# Designing a minibinder for a DUF402 protein

The target is a DUF402 domain-containing protein from Actinomycetes.

Target sequence: MESGAAIRVEMTKWGDRPHWEYDGVYLGSDEHGEWLGFPVGTHYRRPGLDFVATFDGVTLVPAGGAAHLAAFNDERAKAAVYVDMTTPAAWEGHVLRSVDLDLDVVKLQDGTVYLDDEDEFAEHRVAYGYPDDVVAMAEASAASVLAAVTQGAAPYDGSAERWLGELALRRR

Starting binder: QESEEERERRRRVYKERKRILRKLYERGEEEGLNSRETYRLAIRSLREMGYSDEEIRAMFALYDFPGPTEEELEDLMQ

A model of the two together, with the target as the first chain:
């Protein structure tokens, strides 16, 4: 996919339930995976809610089919890093699709790191009927991501700074 | 410096408020509401639960949790 190409993200909850949808730009790829840009003004939409971003963010689609999507936001966001546990994402043309599995790893601008939405995950695994292997995948990914973010291991070592810079330049 | 007990209390308040908002947003989705209608439902419900308007504003400002803009909130809370 060419740098600067328009893309769309279409997230669902388990069982093909609509979740967040939003548009962005393909920035490029590196050894960590593919990088997508979502500038100030990005309109995030889901049933019953919408949100317009007041910050720039870039999202890493990890190489190797990892079970998460990692967002890195500029200093205007409350969360510097926001990692969603998901099914491995897949492209269909310029549309990226993945299933949100509730669990999130968050790093705040002050460096505080925590796992979030364990209660939502506990409820949905029963209500939506998550298969045991999906539960195991989400929990393993969350533990691995939590450790990596806490330790500042790549790509949580500043690797996103280049891509935030690329996004800022594209806005002119 | 914040003690361990203070951090845990703050986290419990955060989690409870986030859980409450999530449930109210689910009601908006179930009722087929748009975001403005969903926020109005949430504000009404939180007032009925005894939250002050100051507390309600703080709940919508939770860490990157979806919520109305400050401009929208000023309009909605009149």
């Amino acid at each position: 996919m060419e740098s600067g190409a328009a893309i769309r993200v279409e997230m669902t909850k388990w069982g093909d339930r609509p979740h967040w949808e939003y548009d962005g730009v393909y920035l490029g790829s590196d050894e960590h995976g593919e990088w997508l840009g979502f500038p100030v003004g990005t309109h995030y939409r889901r049933p019953g809610l919408d949100f317009v971003a007041t910050f720039d963010g870039v999202t890493l689609v990890p190489a190797g089919g990892a079970a998460h999507l990692a967002a890195f936001n500029d200093e205007r966001a409350k969360a510097a890093v926001y990692v969603d546990m998901t099914t491995p994402a897949a492209w269909e043309g310029h549309v990226l699709r993945s299933v949100d599995l509730d669990l999130d790893v968050v790093k705040l601008q002050d460096g505080t790191v925590y796992l979030d939405d364990e209660d939502e995950f506990a409820e949905h695994r029963v209500a939506y009927g998550y298969p045991d292997d999906v539960v195991a995948m989400a929990e393993a990914s969350a533990a691995s991501v939590l450790a990596a973010v806490t330790q500042g291991a790549a790509p949580y070592d500043g690797s996103a700074e280049r891509w935030l810079g690329e996004l800022a330049l594209r806005r002119r | 410096q914040e003690s361990e007990e203070e951090r845990e209390r703050r986290r419990r308040v955060y989690k409870e408020r986030k859980r409450i908002l999530r449930k109210l947003y689910e009601r908006g989705e179930e009722e087929g509401l748009n975001s403005r209608e969903t926020y109005r439902l949430a504000i009404r419900s939180l007032r009925e639960m005894g939250y002050s308007d100051e507390e309600i504003r703080a709940m919508f400002a939770l860490y990157d949790f979806p919520g109305p803009t400050e401009e929208e909130l000023e309009d909605l809370m009149q």

Nothing here comes from experiment: all structures and effects on binding are computational predictions.

## Target L49 and the acidic patch

The first mutant of the binder, Y25→H/L33→F/Y39→F, ranks far lower than the starting design, our initial baseline. H25 and F39 still rest against target L49, and position 33 only grazes target G48 either way. Without its hydroxyl, however, residue 39 loses a hydrogen bond to the backbone of target D50. Binder D64 also lets go of target K78 and the A79 backbone, so the cost may be spread across the interface.

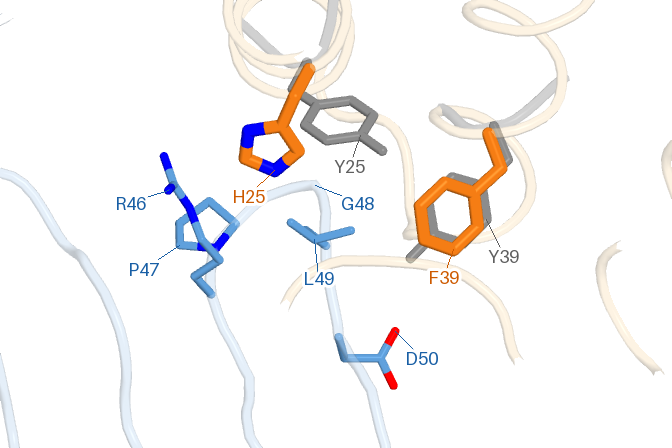
Y25→H and Y39→F beside target L49 and D50, with old side chains in gray, new ones in orange and target residues in blue. Each close-up shows one of several predicted models, with close polar atoms joined by dashes; the description keeps to bonds found in a majority of the models.

R19→I/L33→V is expected to hurt. Position 33 remains peripheral, while I19 now leans on target D119, which the arginine only brushed. A hydrocarbon offers a carboxylate neither charge nor hydrogen bonds, so this closer contact may be a poor match.

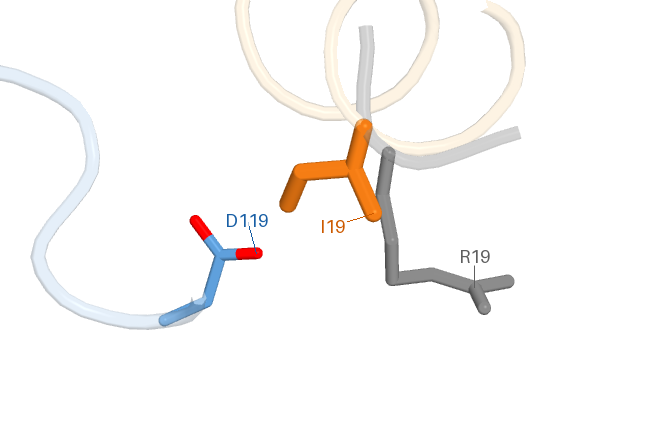
R19→I next to target D119.

With R22→Y/L33→S/Y63→W, predicted affinity is much lower, and the model cannot place the binder reliably. In the baseline, R22 forms salt bridges with target D119 and E123 and lies against E120, whereas L33 and Y63 hardly engage. Removing a positive charge from this acidic patch is the likeliest problem.

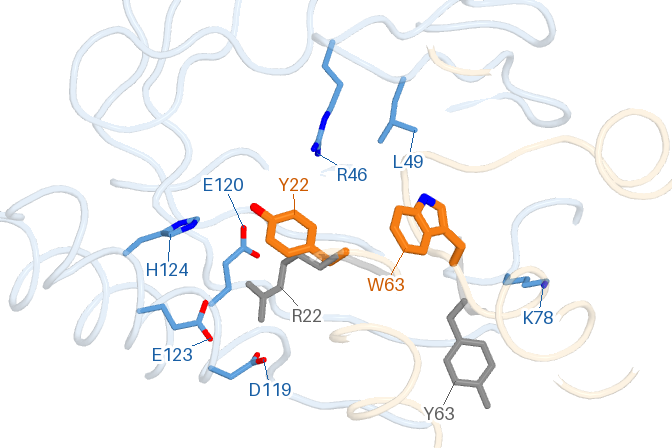
R22→Y and Y63→W overlaid on the baseline pose, with target K78, D119, E120 and E123.

## The binder's loop and its flanking helices

R19→S/E26→Q/P66→I is predicted to be advantageous. S19 hydrogen-bonds to target D119, and Q26 gives up a faint contact with target H124. Where proline touched only target W20, I66 also reaches L49 and F51. A branched hydrophobic side chain suits these nonpolar neighbors and plausibly contributes, although the three changes cannot be separated. This mutant becomes the baseline.

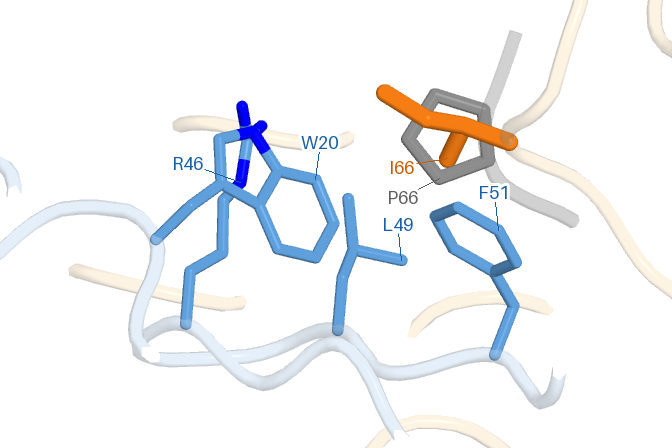
P66→I among target W20, L49 and F51.

The predicted effect of Y14→A/Y63→E/I66→V is strongly negative, and no dependable pose emerges. Alanine cannot make the hydrogen bond from binder Y14 to target D116, and valine has less reach toward the target's W20 and F51. Either could matter, as could the new charge at position 63, which had no stable contact.

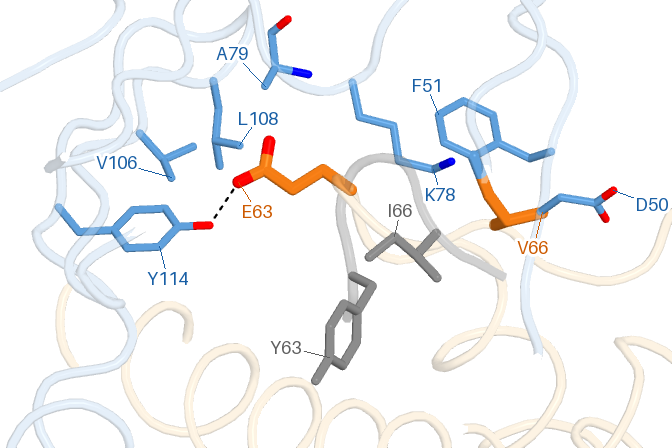
I66→V and Y63→E near target F51, K78 and L108.

E29→L/S35→E/Y63→F also ranks far lower, with the binding mode unresolved. Binder E29 had rested on target P47, and S35 on L49. A glutamate at 35 would put bulk and negative charge close to target D50, which may be hard to accommodate.

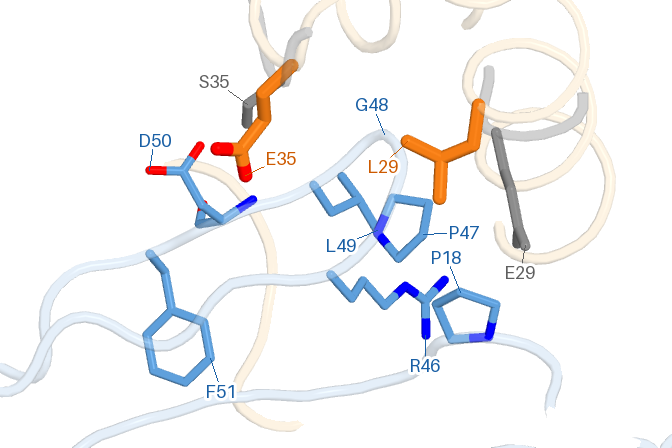
S35→E and E29→L superimposed on the baseline pose, near target P47, L49 and D50.

R22→H/G28→S/T38→D is predicted to be very damaging and yields no trustworthy complex. Histidine, shorter and mostly neutral, is a poor substitute in R22's salt bridges, here with target D117 and D119. Binder T38 had hydrogen-bonded to the target's G48 backbone and touched L49, a nonpolar neighbor ill suited to aspartate. G28 was only marginally involved.

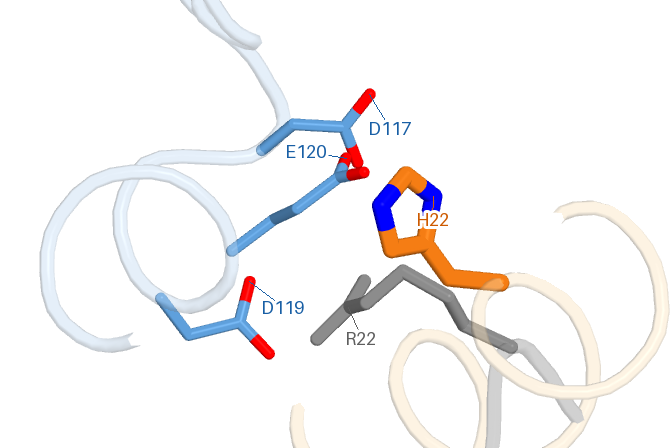
R22→H placed on the baseline pose beside target D117, D119 and E120.

Predicted affinity is higher for D64→V/F65→K. The aspartate contacted only target A79, while V64 nestles against K78, A79 and Y82. Position 65 moves the other way: phenylalanine touched target F51, F55, A79 and Y82, and lysine keeps only Y82. Replacing a carboxylate with a compact nonpolar group at 64 may outweigh that lost packing. Both substitutions are carried forward.

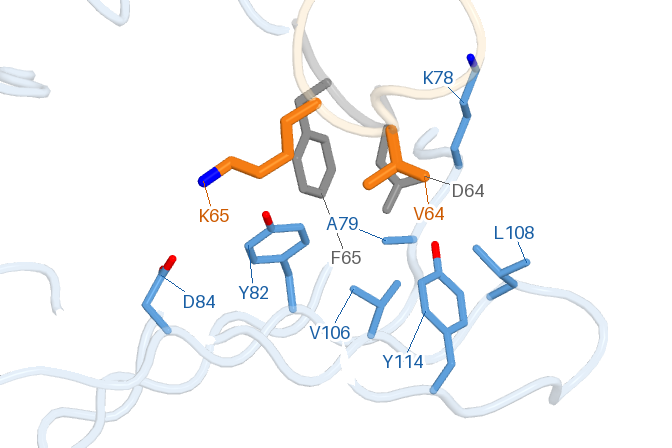
D64→V and F65→K with target K78, A79, Y82 and D84.

## Charged contacts on either side

R22→K/K23→Q/A61→M is expected to hurt badly, and its pose is uncertain. Binder R22 had paired with target D119 and E123, and K23 with E123, while A61 merely skimmed target K78. Lysine keeps the charge at 22 but lacks arginine's broad hydrogen-bonding head, and glutamine removes the charge at 23. Together they probably loosen the hold on the acidic patch.

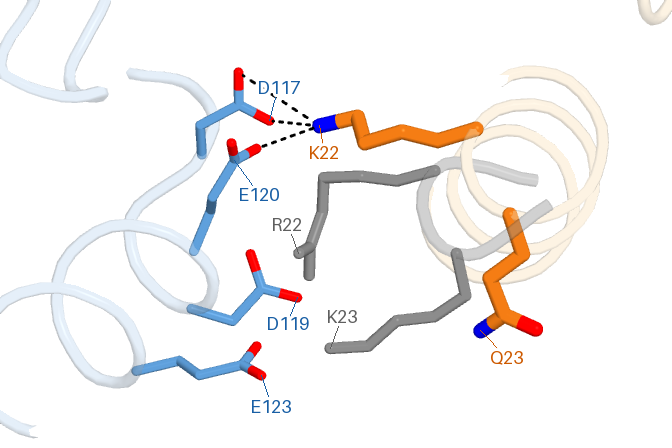
R22→K and K23→Q facing target D119, E120 and E123.

S19→D/E29→V/A61→Q ranks far below the baseline. D19 finds no steady partner, V29 leaves target P47 and only grazes G48, and Q61 stays at the fringe of target K78. Elsewhere, binder R22 loses its salt bridge to D119, and T38 its hydrogen bond to the G48 backbone. New links from binder Y63's backbone to K78 and from K65 to target D84 evidently do not compensate. Repulsion between D19 and the target's acidic patch is one possible cause.

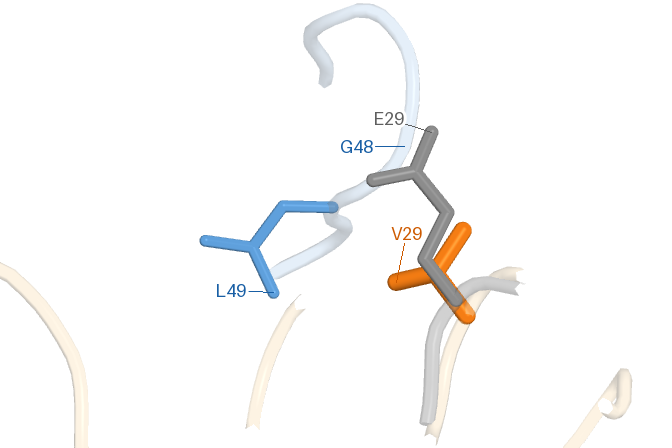
E29→V near target G48 and L49, with the old binder overlaid on the new pose.

For S19→R/Y39→I/A61→E, the predicted effect is positive. The restored R19 only brushes target D119, as serine did in the baseline. I39 gives up tyrosine's contact with target L49 and barely reaches F51, while E61 settles against target K78, a sensible neighbor for an acid, though no salt bridge appears. Other binder residues gain too: S35 meets target D50, V64 reaches V106, and K65 pairs with D84. The benefit may come from a better overall fit, and this mutant is the new baseline.

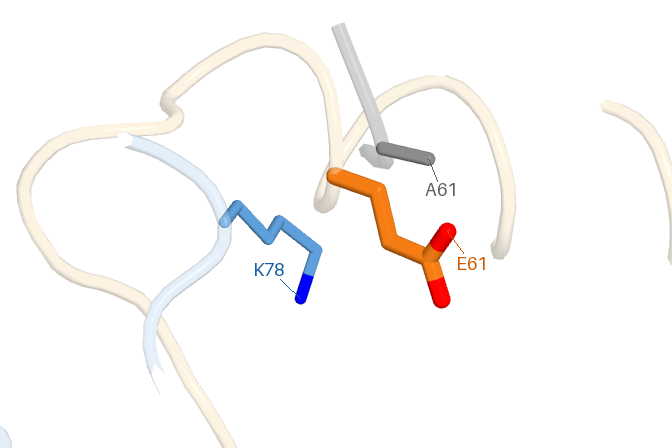
A61→E beside target K78.

## The target surface around Y82 and F51

R22→N/Y25→V/V64→L ranks lower. N22 hydrogen-bonds to target E120, but the salt bridge to E123 is gone. V25 still touches target L49, and binder I39 moves closer to F51. L64 retains the target's K78, Y82, V106 and L108 but misses A79, so both lost charge and altered shape could be responsible.

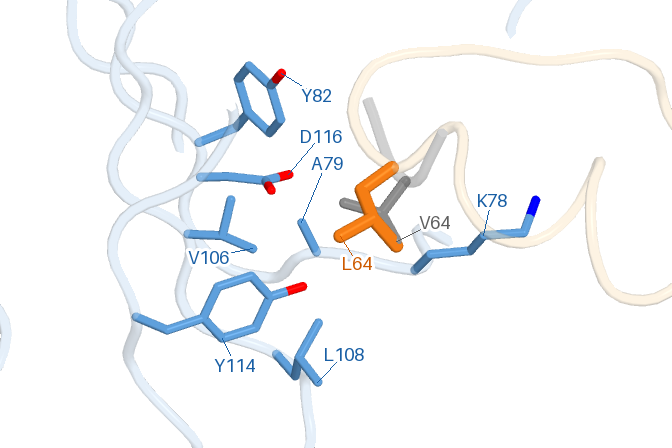
V64→L among target K78, A79, Y82, V106 and L108.

E29→A/V64→L/K65→F is predicted to be damaging. A29 keeps its contact with target P47, and L64 again misses A79. F65 recovers broad packing on the target's F51, F55, A79 and Y82 at the price of the D84 salt bridge. Meanwhile, binder S35 stops packing on D50, E61 on K78 and I66 on Y44. Extra bulk in the loop may unsettle the contacts around it.

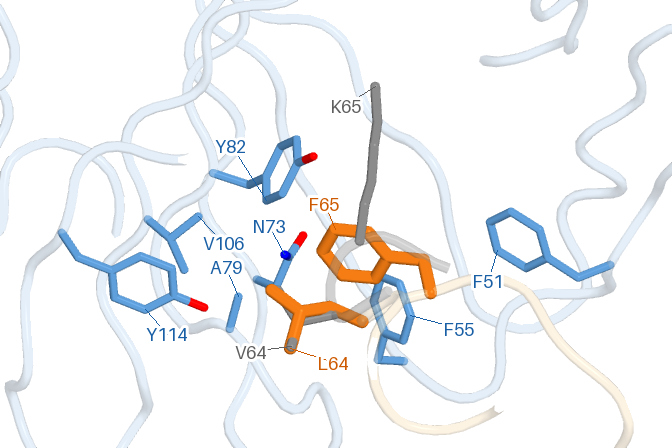
V64→L and K65→F against target F51, F55, A79 and Y82.

Predicted affinity is much lower with R22→H/K65→Y/P68→N. H22 scarcely reaches target D117 and E120 and has no bridge to E123. Y65 contacts target W20, F51 and Y82 but cannot form the D84 salt bridge, and N68 abandons proline's contact with F51. Binder T38, V64 and I66 also slip off L49, V106 and W20, respectively. The new aromatic packing seems a poor trade for all this.

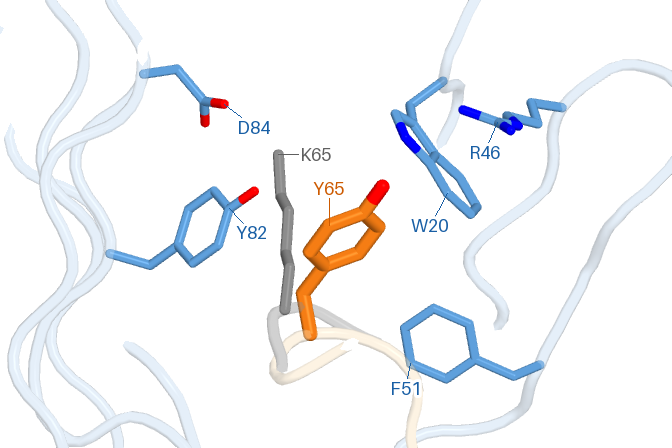
K65→Y near target W20, F51, Y82 and D84.

Y14→R/K65→R/I66→K is expected to hurt. R14 looks well placed, forming a salt bridge with target D116, where tyrosine made a hydrogen bond, and engaging Y114. R65 preserves the contacts with target Y82 and D84. K66, however, keeps W20, Y44 and F51 while losing A53 and F55, and binder V64 loses V106. Putting a charge among the target's aromatic rings is the most plausible penalty.

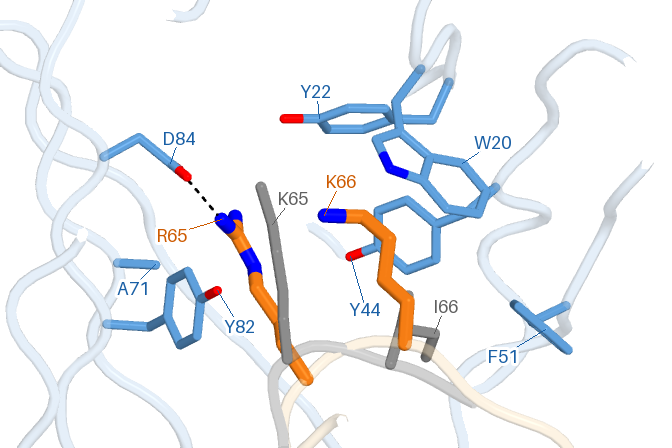
I66→K and K65→R with target W20, Y44, F51, Y82 and D84.

## Small side chains in close contact

R22→H/L33→N/S35→M ranks far lower, with no reliable placement on the target. Binder L33 was peripheral, but S35 sat against target L49 and D50 and hydrogen-bonded to the D50 backbone. Methionine is larger and has no hydroxyl, which may compound the loss of arginine at 22.

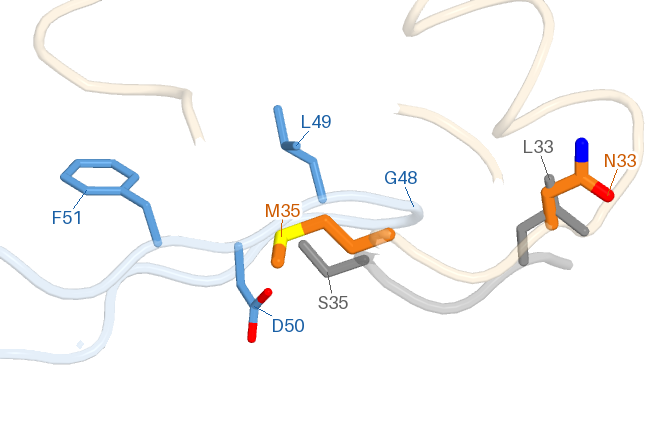
S35→M and L33→N beside target G48, L49 and D50.

K18→A/S35→N/V64→A has a strongly negative predicted effect and leaves the pose undetermined. Alanine at 18 removes the lysine that bridged target D116 and D117. Asparagine may crowd the serine's site by D50, and A64 is probably too small to span the target surface from K78 to L108.

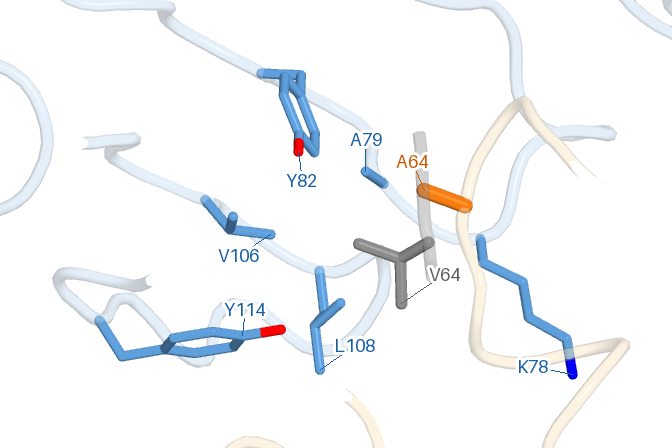
V64→A near target K78, Y82, V106 and L108.

E29→D/V64→L ranks lower than the baseline. D29 still touches target P47, whereas L64 holds Y82, V106 and L108 but loses K78 and A79. Leucine's recurring failure to contact A79 suggests that valine's shape fits better, although leucine is never tested alone.

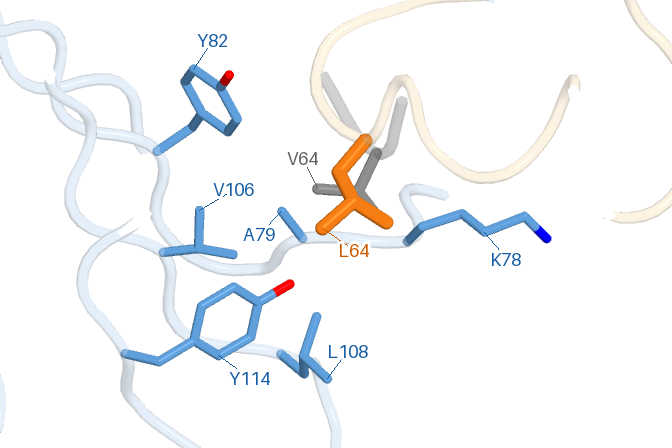
V64→L with target K78, A79, Y82, V106 and L108.

## What the target wants

The best design carries E26→Q/Y39→I/A61→E/D64→V/F65→K/P66→I. It ranks far higher than the starting binder, and its interface is predicted with confidence.

Final binder: QESEEERERRRRVYKERKRILRKLYQRGEEEGLNSRETIRLAIRSLREMGYSDEEIRAMFELYVKIGPTEEELEDLMQ

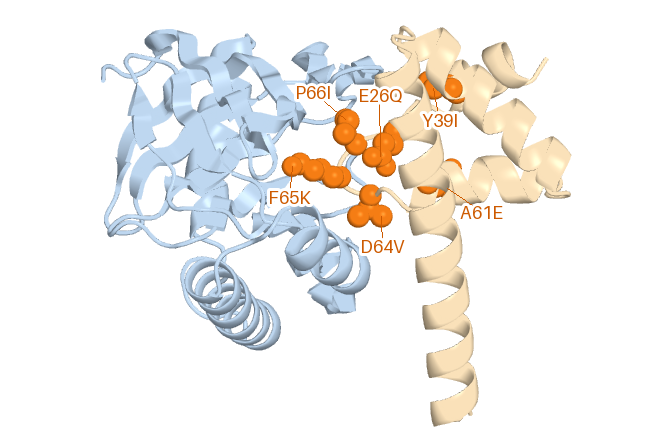
The whole final complex, with the target in pale blue, the binder in pale orange and side chains that differ from the start as orange spheres.

Since substitutions always come in groups, individual preferences remain inferences. Opposite the target's acidic stretch from D116 to E123, the predictions favor positive charge at binder K18, R22 and K23, with Y14 hydrogen-bonding to D116. Every mutant that replaces R22 ranks lower, even the one with lysine.

Around target P47 to D50, they favor keeping binder Y25 and E29 for packing, and the small hydroxyl-bearing S35 and T38 for hydrogen bonds to the target's backbone.

In and beside the binder's loop, they favor E61 against target K78, a compact valine at 64 between A79 and L108, and a basic residue at 65 that can reach D84. Position 66 suits isoleucine, set among target W20, Y44, F51 and F55, with binder P68 resting on F51.

The predictions argue against an acid at binder position 19, larger side chains at 35, leucine or alanine at 64, an aromatic ring in place of K65, and a charge at 66.